The target is a zinc finger DksA/TraR C4-type domain-containing protein from Aeromicrobium.

Target sequence: MTTELDPAWTAEELSSIRDGLVLAAELLRAELAILDSASAQAVSASTLEVLHDEIDIAEHRAELMQDAVQVENTAAILEQTEHVLARLDLGLYGTCEGCSASIARERLEAFPRATLCMTCVAA

Starting nanobody, numbered sequentially along the chain: QLQLQESGPGLVKPSETLSLTCTVSGGSISLPYSGWSWIRQPPGKGLEWIGHILASGRAFYNPSLKNRVTISVDTSKNQFSLKLSSVTAADTAVYYCARIDEELDRADSRGQGTLVTVSS

Folding the sequences together gives this model.
């Protein structure tokens, strides 16, 4: 008989989730490496530019700020991805890290990086 | 910086429908990886999740409220809304709207809340 709660994850399901997250982490690391390299080159170009138009300088600084925000966001997503992978290794996938209740299967199917139930994530 | 603001009547009669709107400013409701949630806190009790909607219109509801709750999104007005039918005194609570970043798995914006009292 089916239970009123979601069934336990099978080893095959967990392996598929893990493979997807490993690939996501690899892509995020590659993206981060590209963003870090582009940011370093933009900073170097700024330090070499001796002739100054104040508008050009302001535009360059705005680009550097936007690049830094993108790097921070990409790094944060990578950190969450690695966090979920670690929880998979510990056998904790699908358990809310805030209250230990089960996370709904449909939520995890849509958002595999979820580590909090809806109540805890919304709090 | 996103800002969320709840609006709607603060007093609702028993058996009627509670209706609230959350207006999003400082960003788009169509922002990718965003979940738009309604939460409530009855007096002296903990937070209770009501439901969650994506810009696509796909909604997820607390099973205990599922038969009485509808959440909708209006991207043209940058708003999402809550309707809770057949209210009783148990539905008296402070109601909050919130944005969940689904990639980071955390709430990054929440309204100040609005008290809705269910009373004759």
């Amino acid at each position: 008989m089916t239970t009123e709660l979601d069934p336990a994850w099978t080893a095959e399901e967990l392996s598929s989730i893990r493979d997807g997250l490993v690939l996501a982490a690899e892509l995020l690391r590659a993206e981060l490496a590209i963003l870090d390299s582009a940011s370093a080159q933009a900073v170097s170009a700024s330090t070499l530019e001796v002739l100054h138009d104040e508008i050009d300088i302001a535009e360059h600084r705005a680009e550097l700020m936007q690049d830094a925000v993108q790097v921070e966001n990409t790094a944060a997503i990578l950190e969450q991805t690695e966090h979920v992978l670690a929880r998979l290794d510990l056998g904790l996938y699908g358990t809310c890290e805030g209250c230990s209740a089960s996370i709904a299967r449909e939520r995890l199917e849509a958002f595999p990086r979820a580590t909090l139930c809806m109540t805890c994530v919304a709090a | 910086q996103l800002q969320l603001q709840e609006s709607g009547p603060g007093l609702v009669k028993p058996s009627e429908t509670l209706s609230l709107t959350c207006t999003v400013s400082g960003g788009s409701i169509s922002l990718p990886y965003s979940g738009w949630s309604w939460i409530r806190q009855p007096p002296g009790k903990g937070l209770e999740w009501i439901g969650h909607i994506l810009a696509s219109g796909r909604a997820f509801y607390n099973p205990s409220l599922k038969n009485r709750v509808t959440i909708s999104v209006d991207t043209s007005k940058n708003q999402f809304s809550l309707k809770l039918s057949s209210v009783t005194a148990a539905d008296t609570a402070v109601y909050y709207c919130a944005r969940i970043d689904e990639e980071l798995d955390r709430a990054d914006s929440r309204g100040q809340g609005t008290l809705v009292t269910v009373s004759s």

All structures here are modeled, and every statement about binding is a prediction drawn from them rather than a measurement.

The first mutant carries D105→E and A107→V in the binder's CDR3, and predicted binding is essentially unchanged. Binder D105 forms a salt bridge with target R107, rests against A114 and hydrogen-bonds to the backbone of T115 and L116. The longer glutamate keeps these contacts and also reaches target Q80, while valine loses the backbone hydrogen bond that alanine makes to target V121. Gain and loss may cancel, and the starting design remains the current lead.

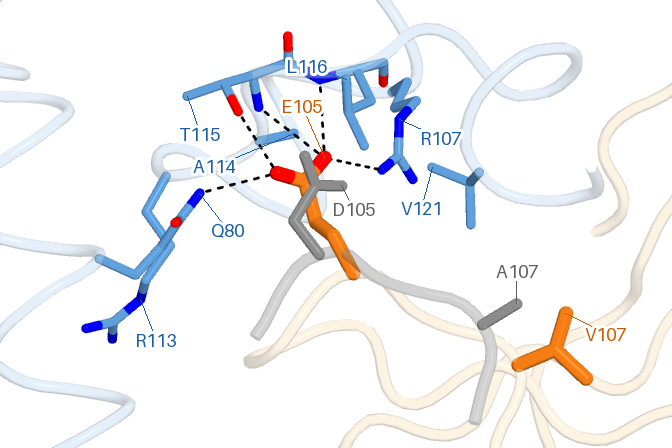
D105→E and A107→V near target Q80, R107, T115 and V121, with old side chains in gray, new ones in orange and target residues in blue. Dashes in these pictures mark polar contacts in a single prediction; the text counts only contacts that most of the models share.

With E102→M and E103→W, predicted affinity falls. In the current lead, binder E102 pairs with target R107 and lies against F111, while binder E103 contacts target I77. The mutant cannot be placed reliably, so its contacts are unknown. Removing two negative charges, one of them in a salt bridge, is a plausible cause.

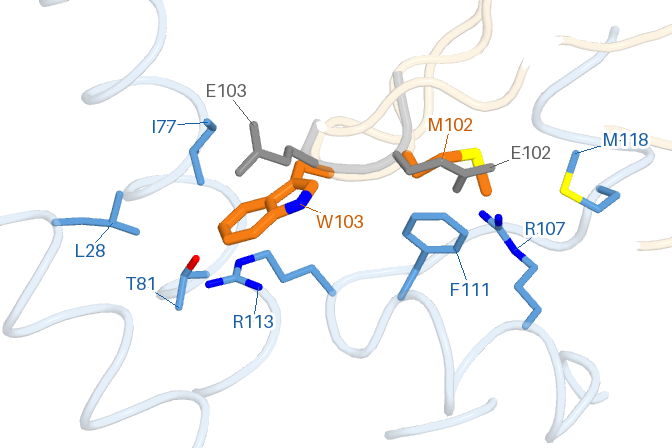
E102→M and E103→W with target I77, R107, F111 and R113.

The pair F60→N in CDR2 and R106→V in CDR3 is predicted to be damaging. Binder F60 lies against target E106, whereas binder R106 only grazes target V121. No dependable binding geometry emerges for the mutant. Its two edits are not tested apart, and these modest contacts do not reveal which is responsible.

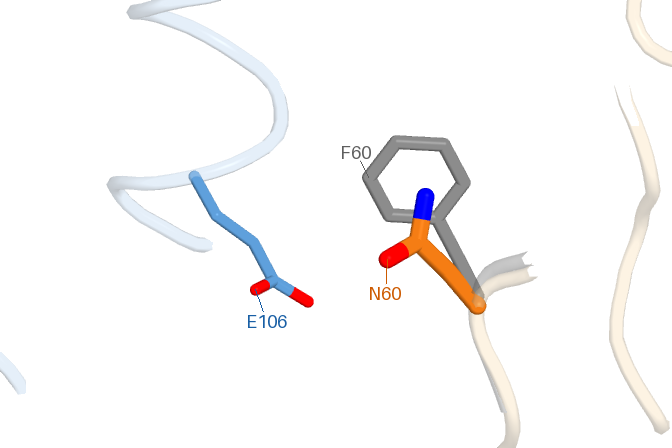
F60→N beside target E106, overlaid on the earlier design's pose.

Combining I100→M with L104→Y makes the nanobody less likely to bind, by the model. Both original residues make nonpolar contacts with target helices, binder I100 with V121 and A122, and binder L104 with A76 and I77. The mutant's placement is uncertain, but a longer methionine or a broad aromatic ring may fit these surfaces poorly.

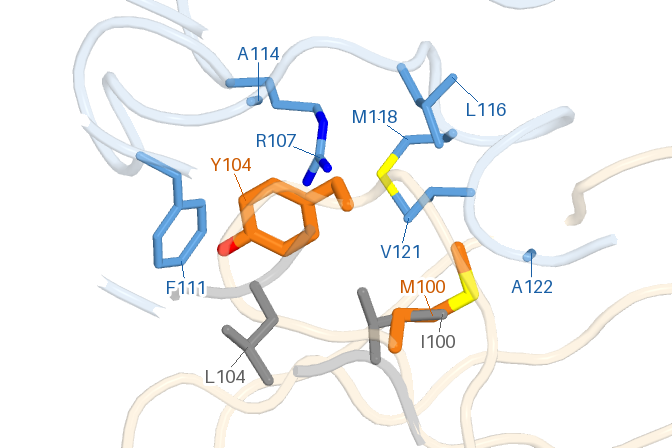
I100→M and L104→Y on the earlier design's pose, with target F111, L116, V121 and A122.

The edits L104→I and A107→Q raise predicted affinity, and the mutant becomes the current lead. Isoleucine covers target A76 and I77 as leucine does, but branches closer to the backbone. At binder position 107, alanine's backbone bond to target V121 and its packing against A122 give way to a hydrogen bond from glutamine to the backbone of A122. Either the altered nonpolar shape or the new polar contact could account for the gain.

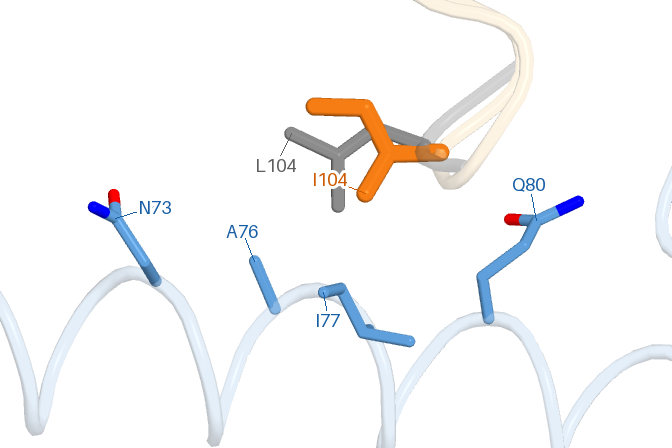
L104→I beside target N73, A76, I77 and Q80.

When I100→T is joined by D105→E, predicted binding is reduced. The nanobody shifts on the target, and neither new residue holds a stable contact. Position 100 loses target V121, and position 105 loses target R107, A114 and the backbone of T115 and L116. Because glutamate is tolerated in the first mutant, suspicion falls on the smaller, more polar threonine, although the two backgrounds differ.

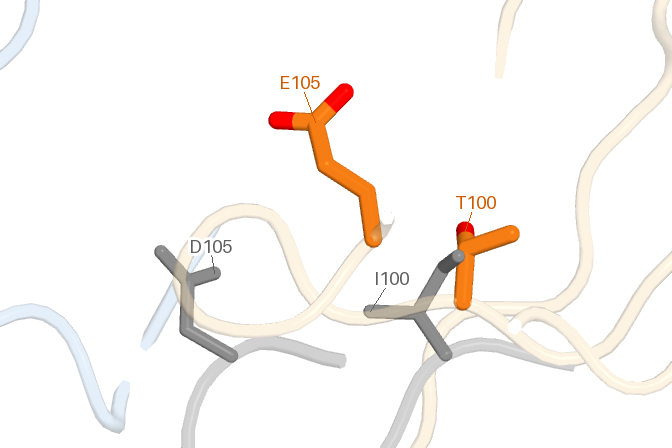
I100→T and D105→E, with the old binder laid onto the new pose.

Introducing S37→W in CDR1 and H52→R in CDR2 lowers predicted affinity sharply. Both positions face target M118, which binder H52 packs against and binder S37 just brushes. The model finds no convincing arrangement for the mutant. Two larger side chains, one of them charged, probably crowd the space this hydrophobic methionine occupies.

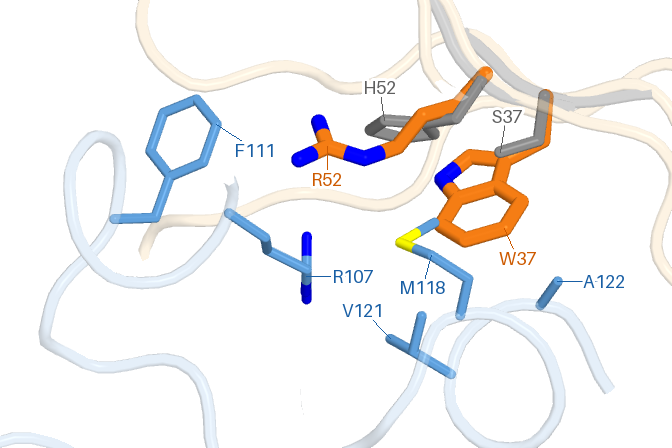
S37→W and H52→R on the earlier design's pose, with target F111, M118 and V121.

A mutant bearing I100→Y and I104→Y is far less likely to bind, by the model. The current lead sets its two isoleucines against target V121 and against target A76 and I77, respectively; where the tyrosines would sit remains unresolved. Together with the earlier methionine and tyrosine pair, this suggests that at least one of these sites prefers a compact aliphatic side chain.

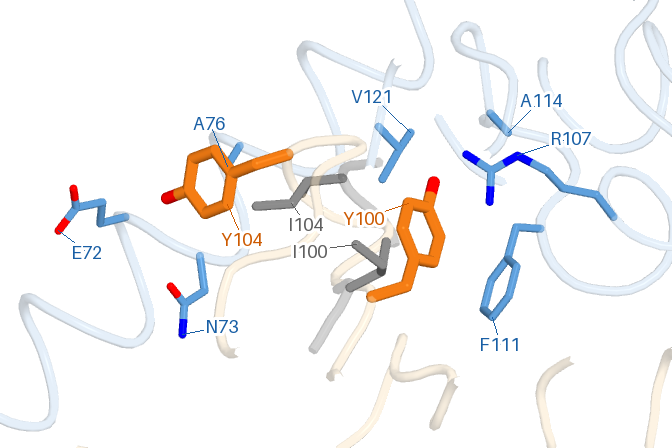
I100→Y and I104→Y with target N73, A76, F111 and V121.

The combination of G35→S and Q107→L is predicted to be tolerated, with no clear gain. Serine adds a glancing contact with target F111 where glycine has no lasting one. Leucine replaces glutamine's hydrogen bond to the backbone of target A122 with packing against the same residue, so binder position 107 appears able to use either kind of contact. Neither edit is carried forward.

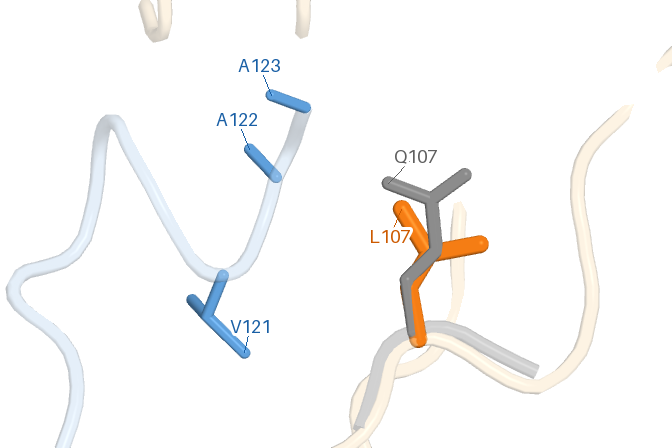
Q107→L beside target V121, A122 and A123.

With Y33→G in CDR1 and D105→S in CDR3, predicted binding is greatly improved, and both edits enter the current lead. Serine gives up aspartate's salt bridge to target R107 and its contact with A114, yet keeps the hydrogen bonds to the backbone of T115 and L116. Those bonds therefore seem to matter more than the charge. Binder G33 lightly touches target F111, where tyrosine has no stable contact, and binder F60 gains packing against target R107. Smaller side chains may let the loops settle more comfortably, but neither edit can be credited alone.

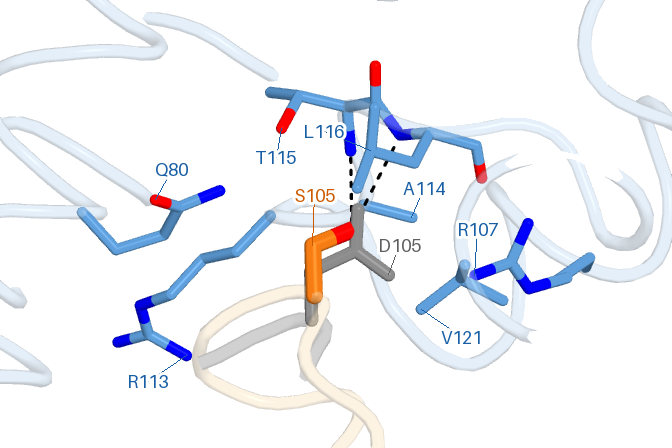
D105→S with target R107, A114, T115 and L116.

The next mutant, G33→M with Q107→W, shows a steep fall in predicted affinity. In the current lead, binder G33 sits at the edge of target F111, and binder Q107 hydrogen-bonds to the backbone of both target V121 and A122. No trustworthy complex is obtained after the edits. Both add bulk close to the target, and tryptophan removes glutamine's amide, so crowding or lost hydrogen bonds could be at fault.

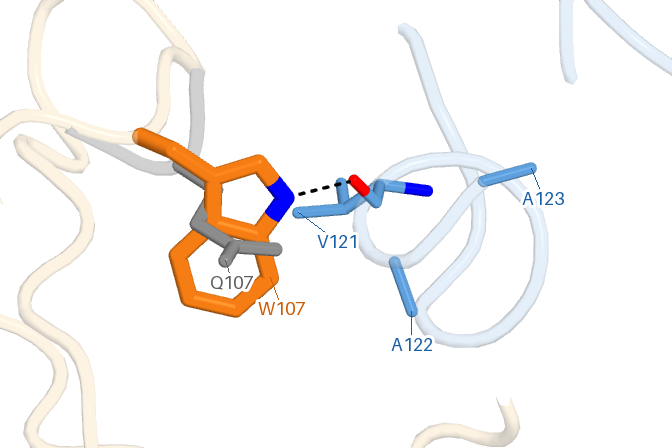
Q107→W near target V121, A122 and A123.

Together, S105→F and Q107→I are predicted to be severely damaging. Both original residues hydrogen-bond to the target's main chain, serine at T115 and L116 and glutamine at V121 and A122. The mutant's contacts cannot be assigned, but neither new side chain can form such bonds. Since leucine is tolerated at binder position 107 in an earlier background, the large ring at 105 is the likelier cause.

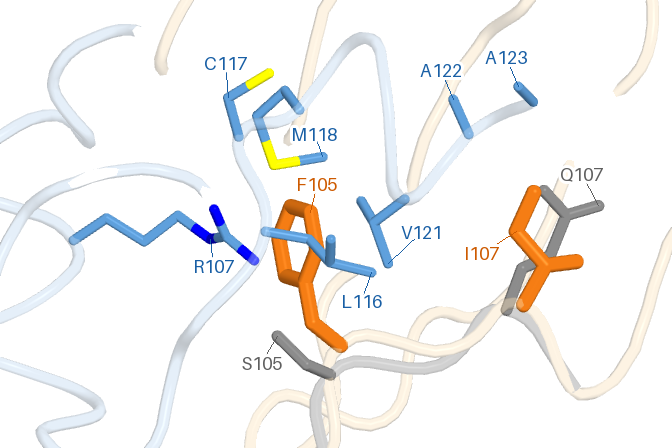
S105→F and Q107→I on the earlier design's pose, with target R107, L116, V121 and A122.

In CDR2, R58→G with F60→H reduces predicted binding. Glycine removes arginine's faint contact with target E106, and histidine only skims E106 where phenylalanine lies against both target E106 and R107. Farther away, binder Q107 trades its hydrogen bond to target A122 for packing. The cost may come from thinner contact with the helix bearing target E106, or from losing a positive charge near that glutamate.

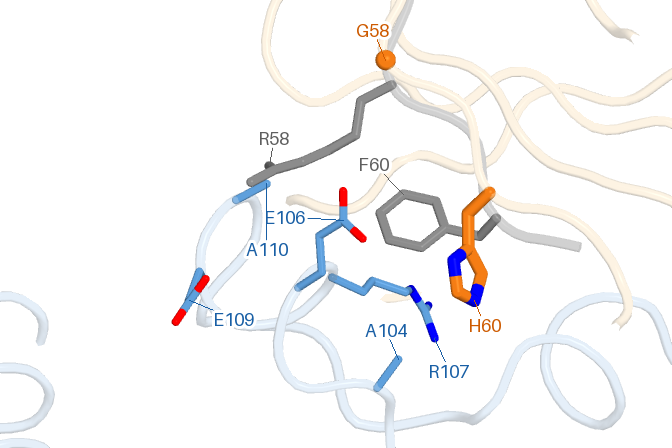
R58→G and F60→H with target E106, R107, E109 and A110.

After G35→S and L54→I, predicted binding is about the same, and the current lead is retained. Isoleucine lies against target F111 just as leucine does, and serine again adds only a marginal touch to that ring. The target's aromatic surface appears to accept either aliphatic isomer at binder position 54.

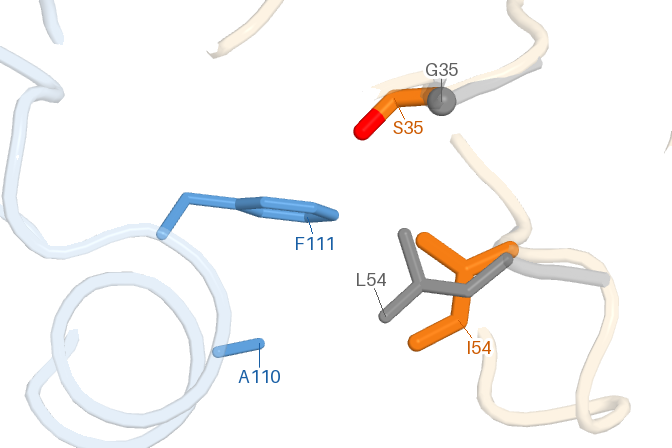
G35→S and L54→I beside target A110 and F111.

For S37→D with I100→V, predicted affinity drops. The local contacts offer little explanation: aspartate brushes target M118 as serine does, and valine still meets target V121. Elsewhere, binder R58 gains packing on target E106, and binder Q107 loses its hydrogen bond to target A122. Placing a charge beside methionine may be costly, as may shortening the side chain at position 100 by one carbon.

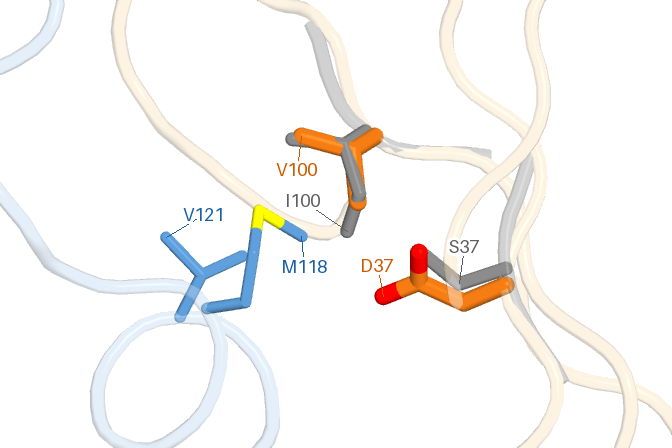
S37→D and I100→V with target M118 and V121.

Restoring two starting residues, G33→Y and I104→L, leaves the nanobody less likely to bind, by the model. Tyrosine grazes target F111 as glycine does, and leucine covers the same target A76 and I77, so the contacts do not explain the difference. The result does imply that binder G33, I104 or both contribute to the earlier gains.

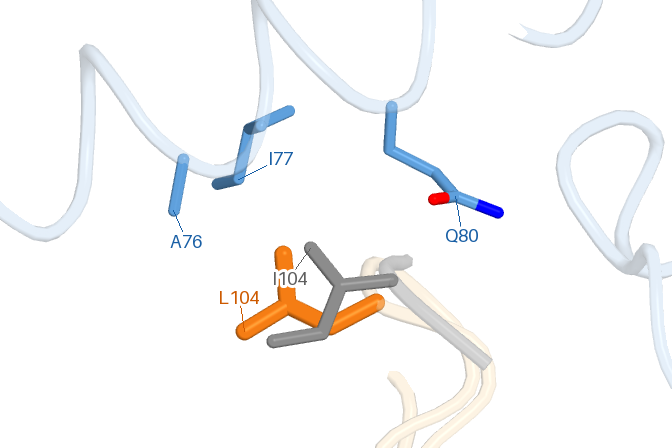
I104→L beside target A76, I77 and Q80.

With F60→S and D101→N, predicted affinity rises, and this mutant becomes the current lead. Serine gives up phenylalanine's packing against target E106 and R107, and binder position 101 has no stable target contact before or after. Binder S105 gains contact with target A114, while binder E103 loses a salt bridge to target R113 and binder Q107 loses its bond to target A122. These changes do not readily explain the gain, which may reflect an indirect effect on loop shape. The ring at position 60 is dispensable here, so its removal alone is a doubtful explanation for the earlier losses with asparagine and histidine.

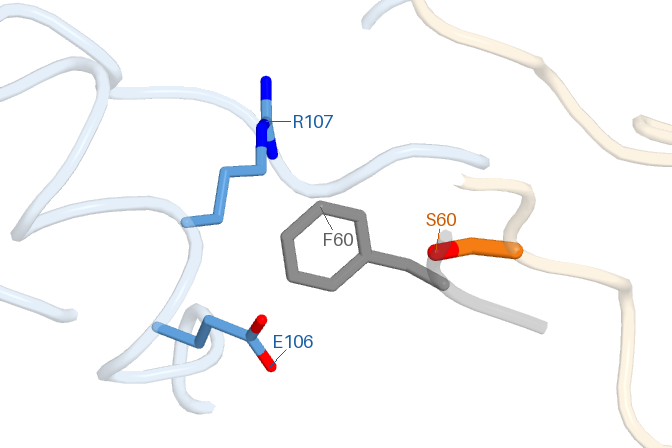
F60→S beside target E106 and R107.

Pairing E102→W with I104→Y reduces predicted binding drastically. Tryptophan cannot reproduce binder E102's salt bridge to target R107, and tyrosine replaces the compact isoleucine on target A76 and I77. The model settles on no reliable orientation. Every mutant that replaces E102 or puts tyrosine at 104 fares worse, which suggests that both the charge and the aliphatic fit matter, although neither is tested alone.

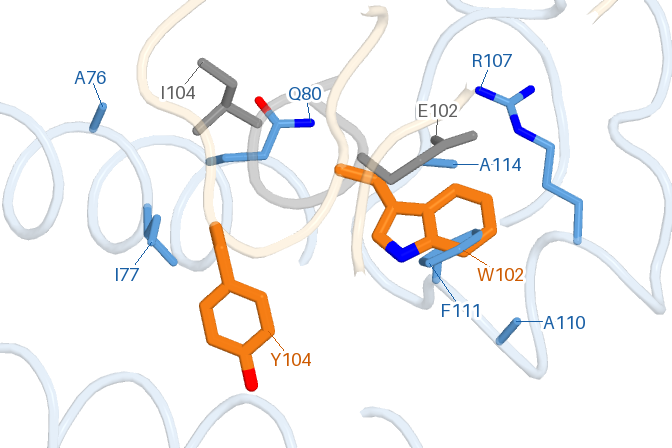
E102→W and I104→Y on the earlier design's pose, with target A76, I77, R107 and F111.

The best design overall carries Y33→G, F60→S, D101→N, L104→I, D105→S and A107→Q. Its predicted binding is greatly improved over the starting nanobody, and its interface is modeled with confidence.

Final sequence: QLQLQESGPGLVKPSETLSLTCTVSGGSISLPGSGWSWIRQPPGKGLEWIGHILASGRASYNPSLKNRVTISVDTSKNQFSLKLSSVTAADTAVYYCARINEEISRQDSRGQGTLVTVSS

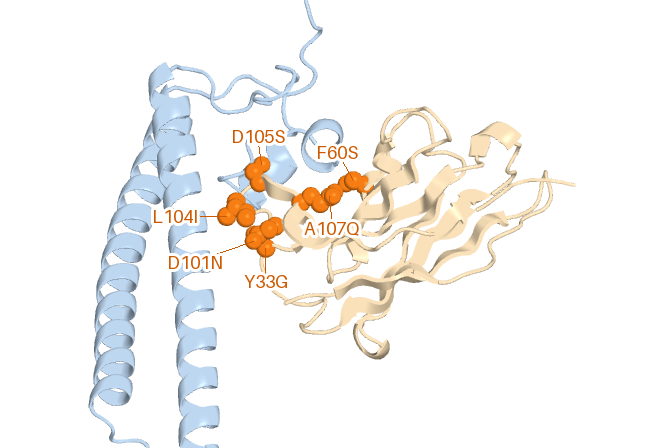
The final complex, with the target in pale blue, the binder in pale orange and side chains that differ from the start as orange spheres.

Against this target, the predictions favor an interface carried mainly by CDR3. They favor isoleucine at binder positions 100 and 104, against target V121 and target A76 and I77 respectively, with binder E103 also meeting I77. Glutamate at 102 supplies the salt bridge to target R107 and packs against F111. Position 105 is best served by a small polar residue that preserves the hydrogen bonds to the target backbone at T115 and L116, and it need not be charged.

Around this core, binder W49 and H52 contact target M118, binder I39 meets target A122, leucine or isoleucine at 54 covers target F111, and binder R58 forms a salt bridge with target E106. Binder G33, S60, N101 and Q107 belong to favored combinations, though their separate contributions are unknown. Judging from paired edits, the predictions argue against bulk or charge beside target M118, against removing the charges at binder positions 58 and 102, and above all against large aromatic side chains at binder positions 100, 102, 104, 105 and 107.